Target, a short-chain dehydrogenase: MGQTGVGFPTLTHYSASKGGIVGMTETLALELAPYNIRVNAISPGAIETPMINSLKADSKTMEGILARIPLHRVGKPEEVSNLVLFLASDASSYMTGSTVVIDGGWLAT

Starting design, an 86-residue minibinder: PSVEEVERRFRELLREVGDDPESERVFRAVVKLYREIRRSSDEDEVLRKEAEILRLLAEYMKRKGIPEGEIVFVNKRGDILILTFQ

The predicted pose of the binder on its target:
Amino acid sequence: MGQTGVGFPTLTHYSASKGGIVGMTETLALELAPYNIRVNAISPGAIETPMINSLKADSKTMEGILARIPLHRVGKPEEVSNLVLFLASDASSYMTGSTVVIDGGWLAT
Amino acid sequence: PSVEEVERRFRELLREVGDDPESERVFRAVVKLYREIRRSSDEDEVLRKEAEILRLLAEYMKRKGIPEGEIVFVNKRGDILILTFQ
């Protein structure tokens, strides 16, 4: 019986220097795929939080932020949670190494 | 959350899974890395250490024979990493 023997000294070091969450996700995905482990990431945009909720009061600042988001609203926590569930489930079984943006279109602008 | 809160949660988890020497060693390594991440302002160092936490947990789960499950990790910048065991 083999040990899982999952040692990761070199590739993770390289991934961190390659820059950011995208590189780390890709490197971990390649490293862990032989062990039937998928690795994906979510990069959320503006999501409803207590801090953002405190800014919602009649504020020109909030209006300016929303104008820059194509969907013209912040995301709901459950919208992010649904994506987590999808990536954790067999529905995404062919996905590994992906960083999925959920930002109401912000980065497309 | 505080380092102390994270340490308490891991200790509780280890009691439920098992308190063998391997489990304790993994726990100590994860807590140590978490402390280093909280102190660091070097983004590349933080990313490397977060990846190491995930690697340690993935290796631990495989060695314990857990056939399916997931690890959901929220990093310092608010990104979410999902490791899915098949």

The site combines a target strand, running from I37 to P44, with helical surfaces bearing I21, M24, L28 and L32 on one side and V84, L87 and A88 on the other. The binder pairs its second strand with the target strand and lays its third helix alongside.

All structures and binding effects here are computed, and none has been measured. Mutations always refer to the binder. Each mutant is compared with the reference, the best design so far, beginning with the starting design.

## Mutant 1

Problem: What do R38Y in helix 2 and E59A in helix 3 do to predicted binding?

Solution: The mutant is a better predicted binder and becomes the reference. Neither position holds a steady target contact before or after, so direct contacts do not explain the gain. Nearby, binder A51 picks up target L28, while binder R48 and R55 stop packing against target H13 and T12, respectively.

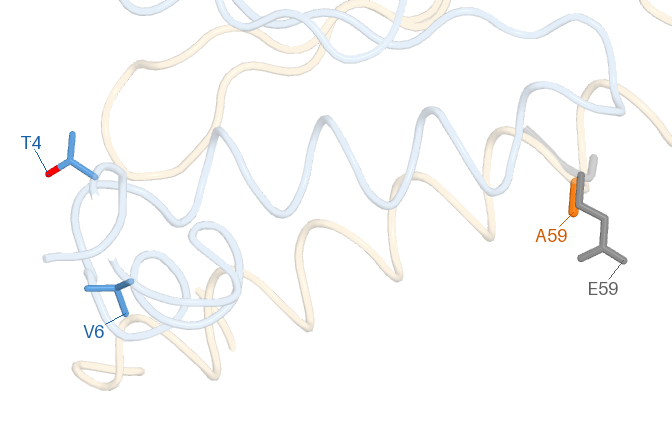
E59A near target T4 and V6, with the old side chain gray, the new one orange and target residues blue. Throughout, dashed lines are the polar contacts of just the one model drawn; only those that persist from model to model count as bonds in the text.

## Mutant 2

Problem: How does the design fare with E50S and A58H in helix 3 and F85Q in strand 2?

Solution: It is a far poorer predicted binder, with no reliable placement on the target. In the reference, E50 rests on target M24, A58 grazes target L32 and I37, and F85 covers that same I37. More polar groups at 58 and 85 may suit this hydrophobic patch badly.

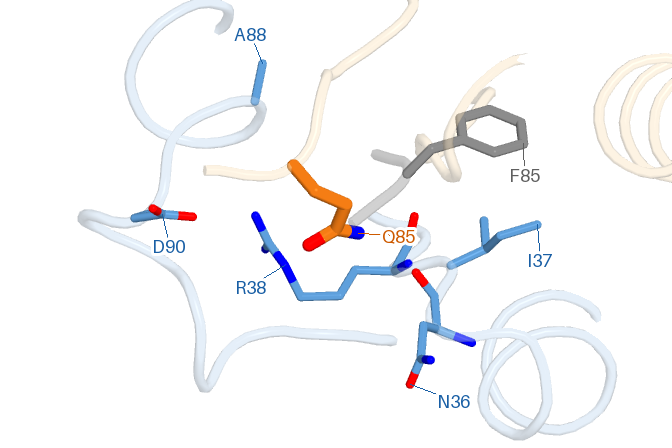
F85Q overlaid on the reference pose, near target N36, I37 and R38.

## Mutant 3

Problem: What follows from E50Q in helix 3 and I82L in strand 2?

Solution: A far poorer predicted binder results, and its pose is uncertain. E50 loses its charge beside target M24. I82 normally pairs its backbone with target N40 and nestles among target I42, L87 and A88. Leucine branches farther from the backbone and may fit less well, though either mutation could be responsible.

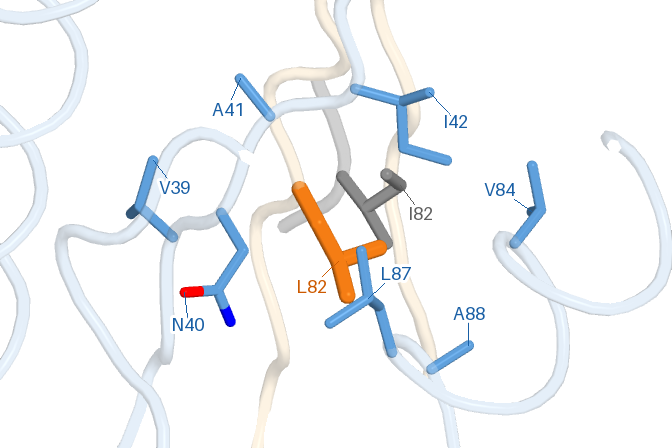
I82L overlaid on the reference pose, among target N40, I42, L87 and A88.

## Mutant 4

Problem: What happens with K62E in helix 3, D79Y in strand 2 and Q86E at the C-terminus?

Solution: This is a far poorer predicted binder, in a shifted pose. E62 lacks the lysine's hydrogen bond to the target Y35 backbone, and Y79 merely leans on target S43, where aspartate made a hydrogen bond. E86 gains a salt bridge to target R38, but its charge sits beside target D90, formerly a hydrogen-bond partner, and probably repels it.

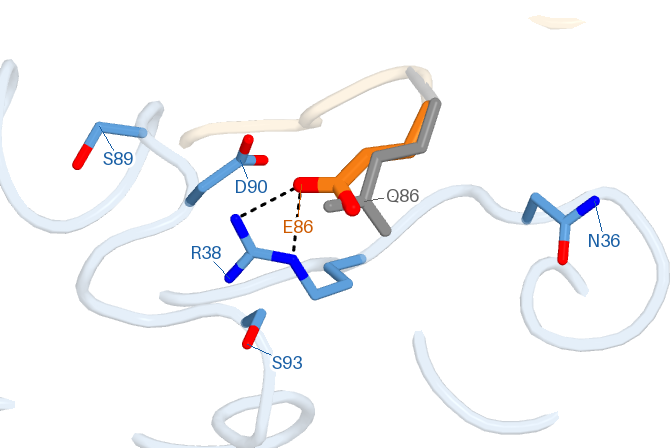
Q86E beside target N36, R38 and D90.

## Mutant 5

Problem: How do F27L in helix 2, I66V in a loop and L81I in strand 2 affect the design?

Solution: Together they give a better predicted binder, and all are carried forward. Positions 27 and 66 have no lasting target contact, and I81 meets target I21 and M24 just as leucine did. Isoleucine's preference for strands may help, but the contacts show no clear cause. Binder E50 and L83 even lose touch with target M24 and L32, respectively.

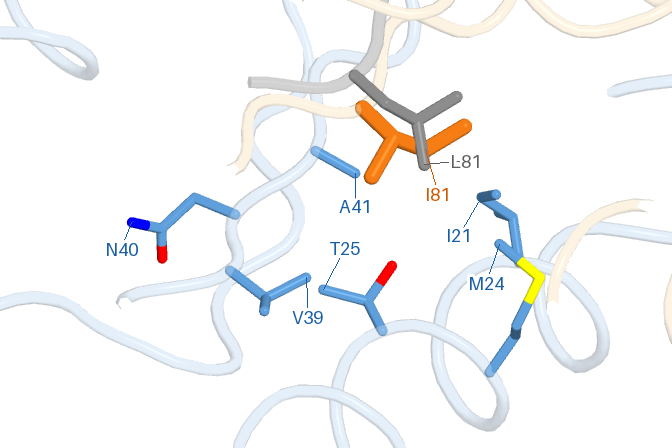
L81I near target I21, M24 and A41.

## Mutant 6

Problem: What is the effect of E24R in helix 2, K62R in helix 3 and T84D in strand 2?

Solution: The mutant is a far poorer predicted binder and docks differently. T84 had paired its backbone with target R38 and hydrogen-bonded to the target L87 backbone; D84 pairs with target I42 instead. R62 leaves target Y35 and I37 for salt bridges with target E48 and E78, while position 24 stays out of contact. The new charge pairs apparently cannot replace the original strand alignment.

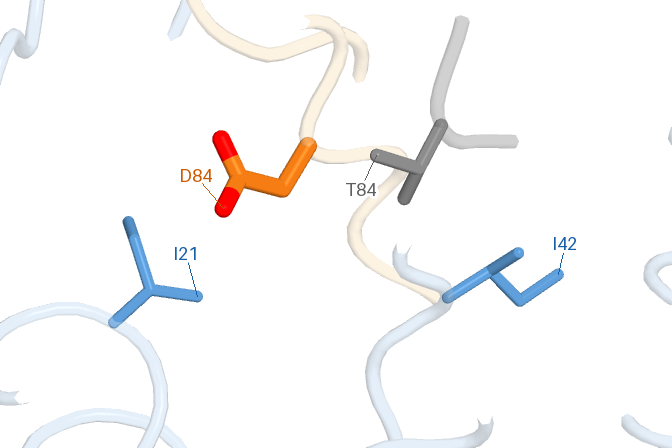
T84D near target I21 and I42, with the old binder overlaid on the new pose.

## Mutant 7

Problem: Where do R55K in helix 3, with L83E and T84V in strand 2, leave the design?

Solution: They leave it a far poorer predicted binder, without a dependable pose. L83 lies against target I37 and V39, where burying glutamate's charge is probably costly. Valine lacks the threonine hydroxyl that can bond to the target L87 backbone, and lysine shortens the side chain that bridges to target E31.

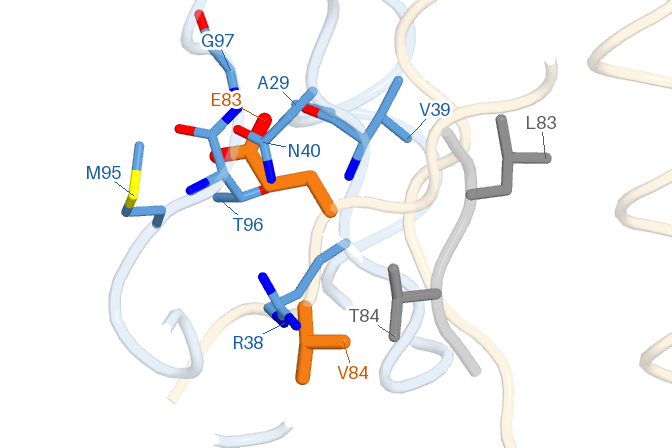
T84V and L83E overlaid on the reference pose, near target R38, V39 and N40.

## Mutant 8

Problem: What comes of L54F in helix 3 and G78V in strand 2?

Solution: The pair makes a far poorer predicted binder, whose placement is unresolved. L54 sits against target L28, and G78 only brushes target P44. Both replacements add bulk, so crowding is plausible, as is the loss of glycine's backbone freedom.

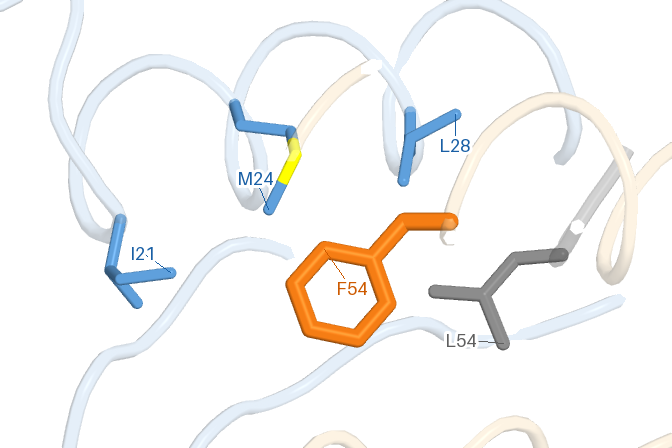
L54F near target I21, M24 and L28.

## Mutant 9

Problem: How does predicted binding respond to L47F and K62F in helix 3 and I82M in strand 2?

Solution: The mutant is a poorer predicted binder, and the pose moves. F47 extends from target G20 to I21. F62 stays on target Y35 but loses the hydrogen bond there and the contact with target I37. M82 trades target I42 for V84, which binder V72 no longer reaches. The added hydrophobic surface seems not to repay these losses.

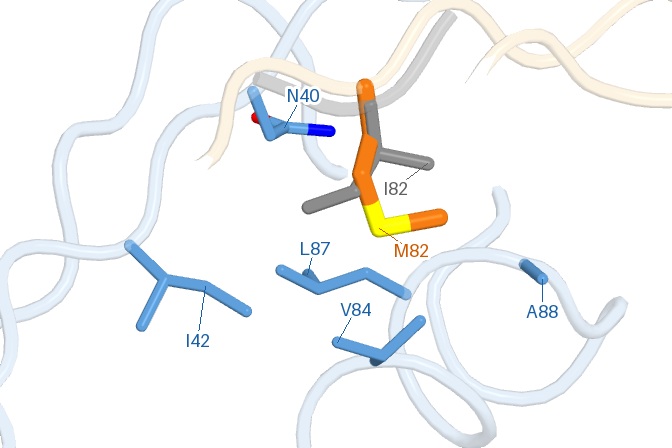
I82M among target I42, V84, L87 and A88.

## Mutant 10

Problem: What do R77K, in the loop before strand 2, and D79N, within that strand, change?

Solution: This is about as good a predicted binder as the reference, which stays in place. The pose shifts, and K77 drops arginine's contact with target H13. N79 keeps both the packing on target I21 and the hydrogen bond to target S43, suggesting that this bond needs no charge.

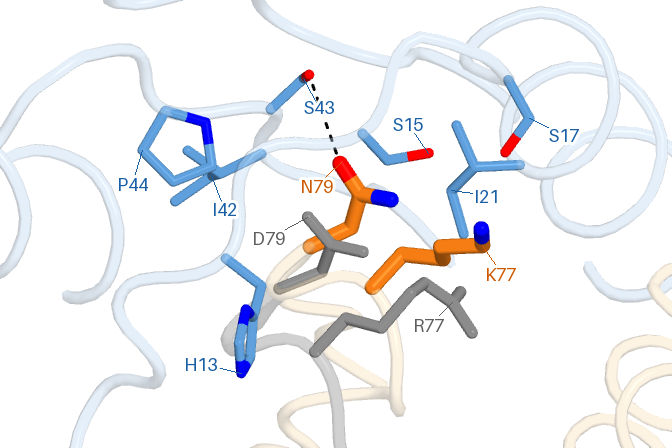
D79N and R77K near target H13, I21 and S43.

## Mutant 11

Problem: What results from K62M in helix 3, V72Q in strand 1 and L83W in strand 2?

Solution: The result is a far poorer predicted binder that finds no convincing pose. Methionine cannot make lysine's hydrogen bond to target Y35, glutamine brings a polar group to hydrophobic target V84, and tryptophan may be too large for the space by target I37 and V39. Any of these could contribute.

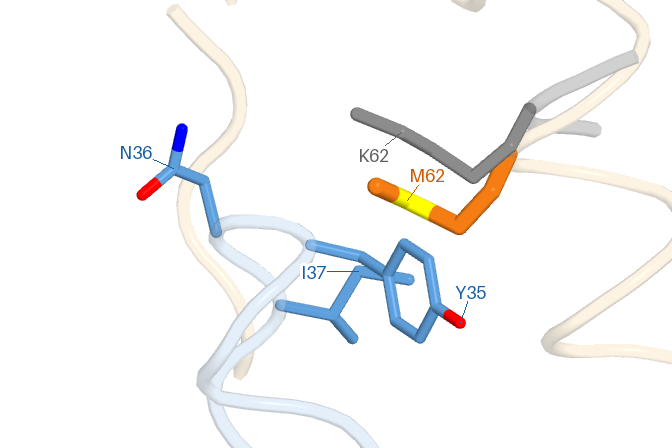
K62M overlaid on the reference pose, beside target Y35, N36 and I37.

## Mutant 12

Problem: How do E43Q and R55K in helix 3 perform alongside Q86W at the C-terminus?

Solution: They yield a poorer predicted binder with a displaced pose. K55 preserves the salt bridge to target E31 and the contact with target L28. W86 spreads over target N36 and R38 but gives up the hydrogen bond to target D90, a possible cost. Position 43 loses its faint contact with target S17, and binder A58 leaves target L32.

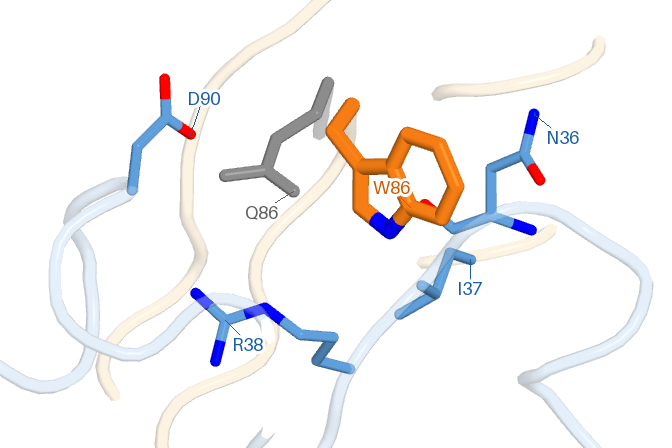
Q86W beside target N36, R38 and D90.

## Mutant 13

Problem: What happens when L47K in helix 3 joins G78L in strand 2?

Solution: The design becomes a far poorer predicted binder. K47 still meets target G20, and L78 still just skims target P44, but the pose shifts: binder A51 leaves target L28, and binder K62 loses target I37 and its hydrogen bond to target Y35. Charge at 47 or bulk at 78 may unsettle the helix from a distance.

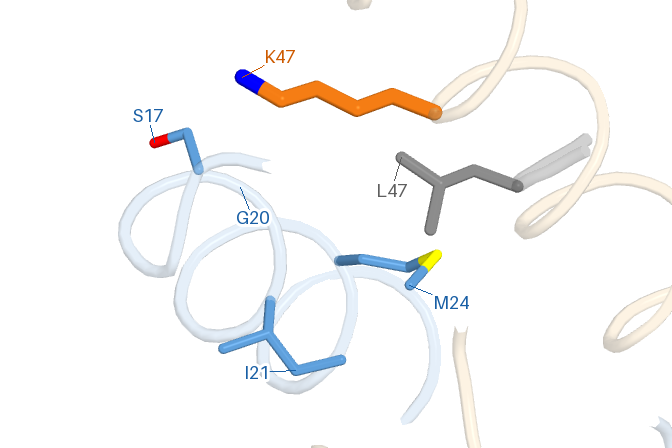
L47K near target G20, I21 and M24.

## Mutant 14

Problem: What do E43S and L54T in helix 3 and I80L in strand 2 bring?

Solution: They bring a far poorer predicted binder. S43 loses a marginal contact with target S17, and T54 offers target L28 less hydrophobic surface. L80 keeps its backbone pairing with target I42 but swaps target V84 for P44 and V80. Binder V72 also leaves target V84, and binder I82 leaves target L87, so this flank probably loosens.

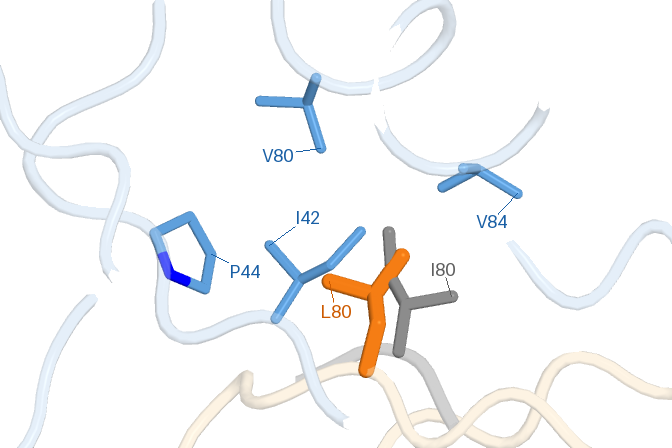
I80L among target I42, P44, V80 and V84.

## Mutant 15

Problem: How does the design respond to I81M and L83E in strand 2, plus Q86K at the C-terminus?

Solution: It is a far poorer predicted binder, and no trustworthy pose emerges. As in mutant 7, glutamate replaces the leucine facing target I37 and V39, which strengthens the suspicion against charge there. However, the side chains serving target I21, M24 and D90 change too, so L83E is not isolated.

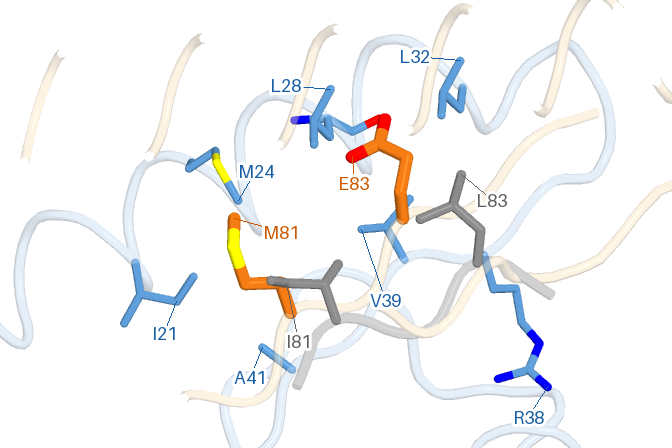
I81M and L83E overlaid on the reference pose, near target I21, M24, L32 and V39.

## Mutant 16

Problem: What is the outcome of A58V in helix 3 and I82Q in strand 2?

Solution: A poorer predicted binder emerges, in an altered pose. V58 adds target I37 to its contact with L32, while binder K62 loses I37. Q82 hydrogen-bonds to the target V84 backbone but abandons target I42 and A88. Every replacement for I82 so far accompanies a decline, suggesting that this pocket suits isoleucine's shape.

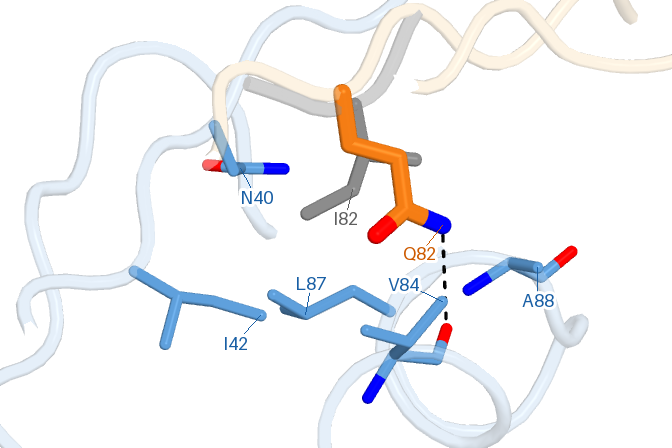
I82Q among target I42, V84, L87 and A88.

## Mutant 17

Problem: What follows from E43H in helix 3, R77S in the loop before strand 2 and L83Y in that strand?

Solution: This mutant is a far poorer predicted binder. Y83 reaches target L28 and L32 as well as I37 and V39, but the pose shifts and binder Q86 loses its hydrogen bond to target D90. Positions 43 and 77 let go of target S17 and H13. The larger ring may act as a wedge despite touching more of the target.

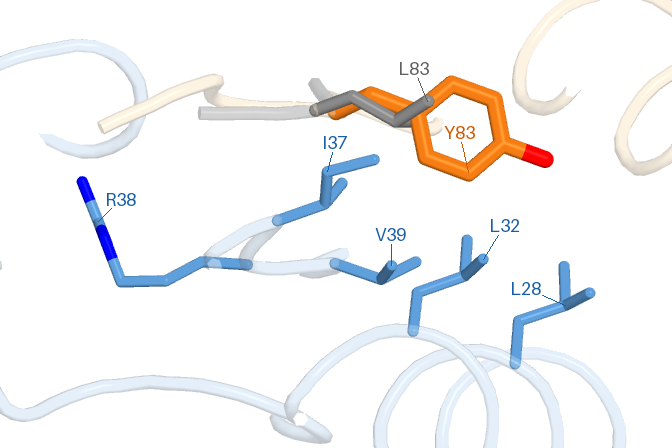
L83Y among target L28, L32, I37 and V39.

## Mutant 18

Problem: How do E16G in a loop, V30L in helix 2 and D79N in strand 2 fare?

Solution: They make a better predicted binder, which becomes the reference. Positions 16 and 30 form no steady target contacts, and N79 retains aspartate's contacts with target I21 and S43. D79N gave no net gain alongside R77K, so the benefit may come from within the binder's fold, but the contacts cannot settle this.

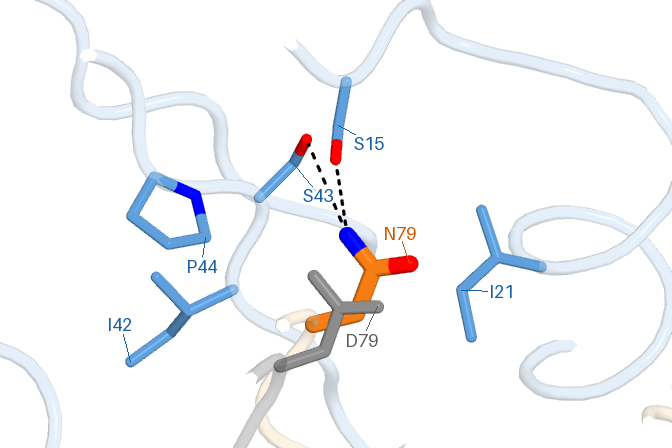
D79N near target I21, S43 and P44.

## What the target wants

Mutant 18 is the best design overall and a far better predicted binder than the start, with a confidently modelled interface. It carries E16G, F27L, V30L, R38Y, E59A, I66V, D79N and L81I.

Final sequence: PSVEEVERRFRELLRGVGDDPESERVLRALVKLYREIYRSSDEDEVLRKEAEILRLLAAYMKRKGVPEGEIVFVNKRGNIIILTFQ

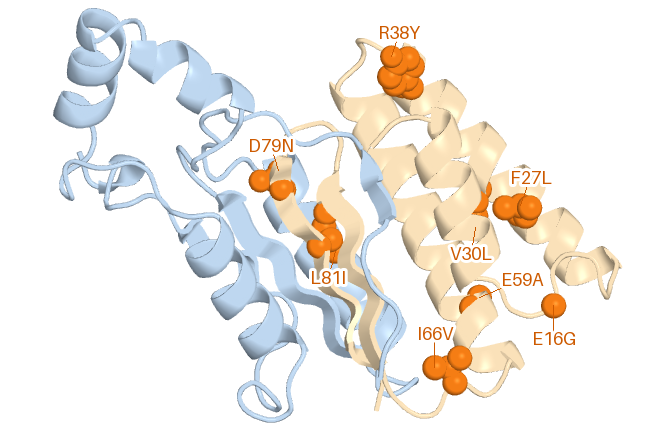
The final complex, with the target pale blue, the binder pale orange and side chains that differ from the start as orange spheres.

The predictions favor a strand whose positions 80, 82, 84 and 86 pair through their backbones with target I42, N40, R38 and N36. On one face, binder I80, I82 and V72 cover the hydrophobic patch formed by target I42, V84, L87 and A88. On the other, binder I81, L83 and F85 meet target I21, M24, I37 and V39. Helix 3 completes the packing with leucines at 47 and 54 and small alanines at 51 and 58.

At the edges, the favored designs keep polar partners: binder N79 for target S43, T84 for the target L87 backbone, Q86 for target D90 and R55 for target E31, with K62 beside target Y35.

Because mutations come in groups, the cautions are inferences. The predictions argue against charge or large rings at 83, replacing I80 or I82, bulk at 78, resizing L54 and an acid beside target D90. They favor conservative changes at the interface, combined with adjustments elsewhere in the binder's fold.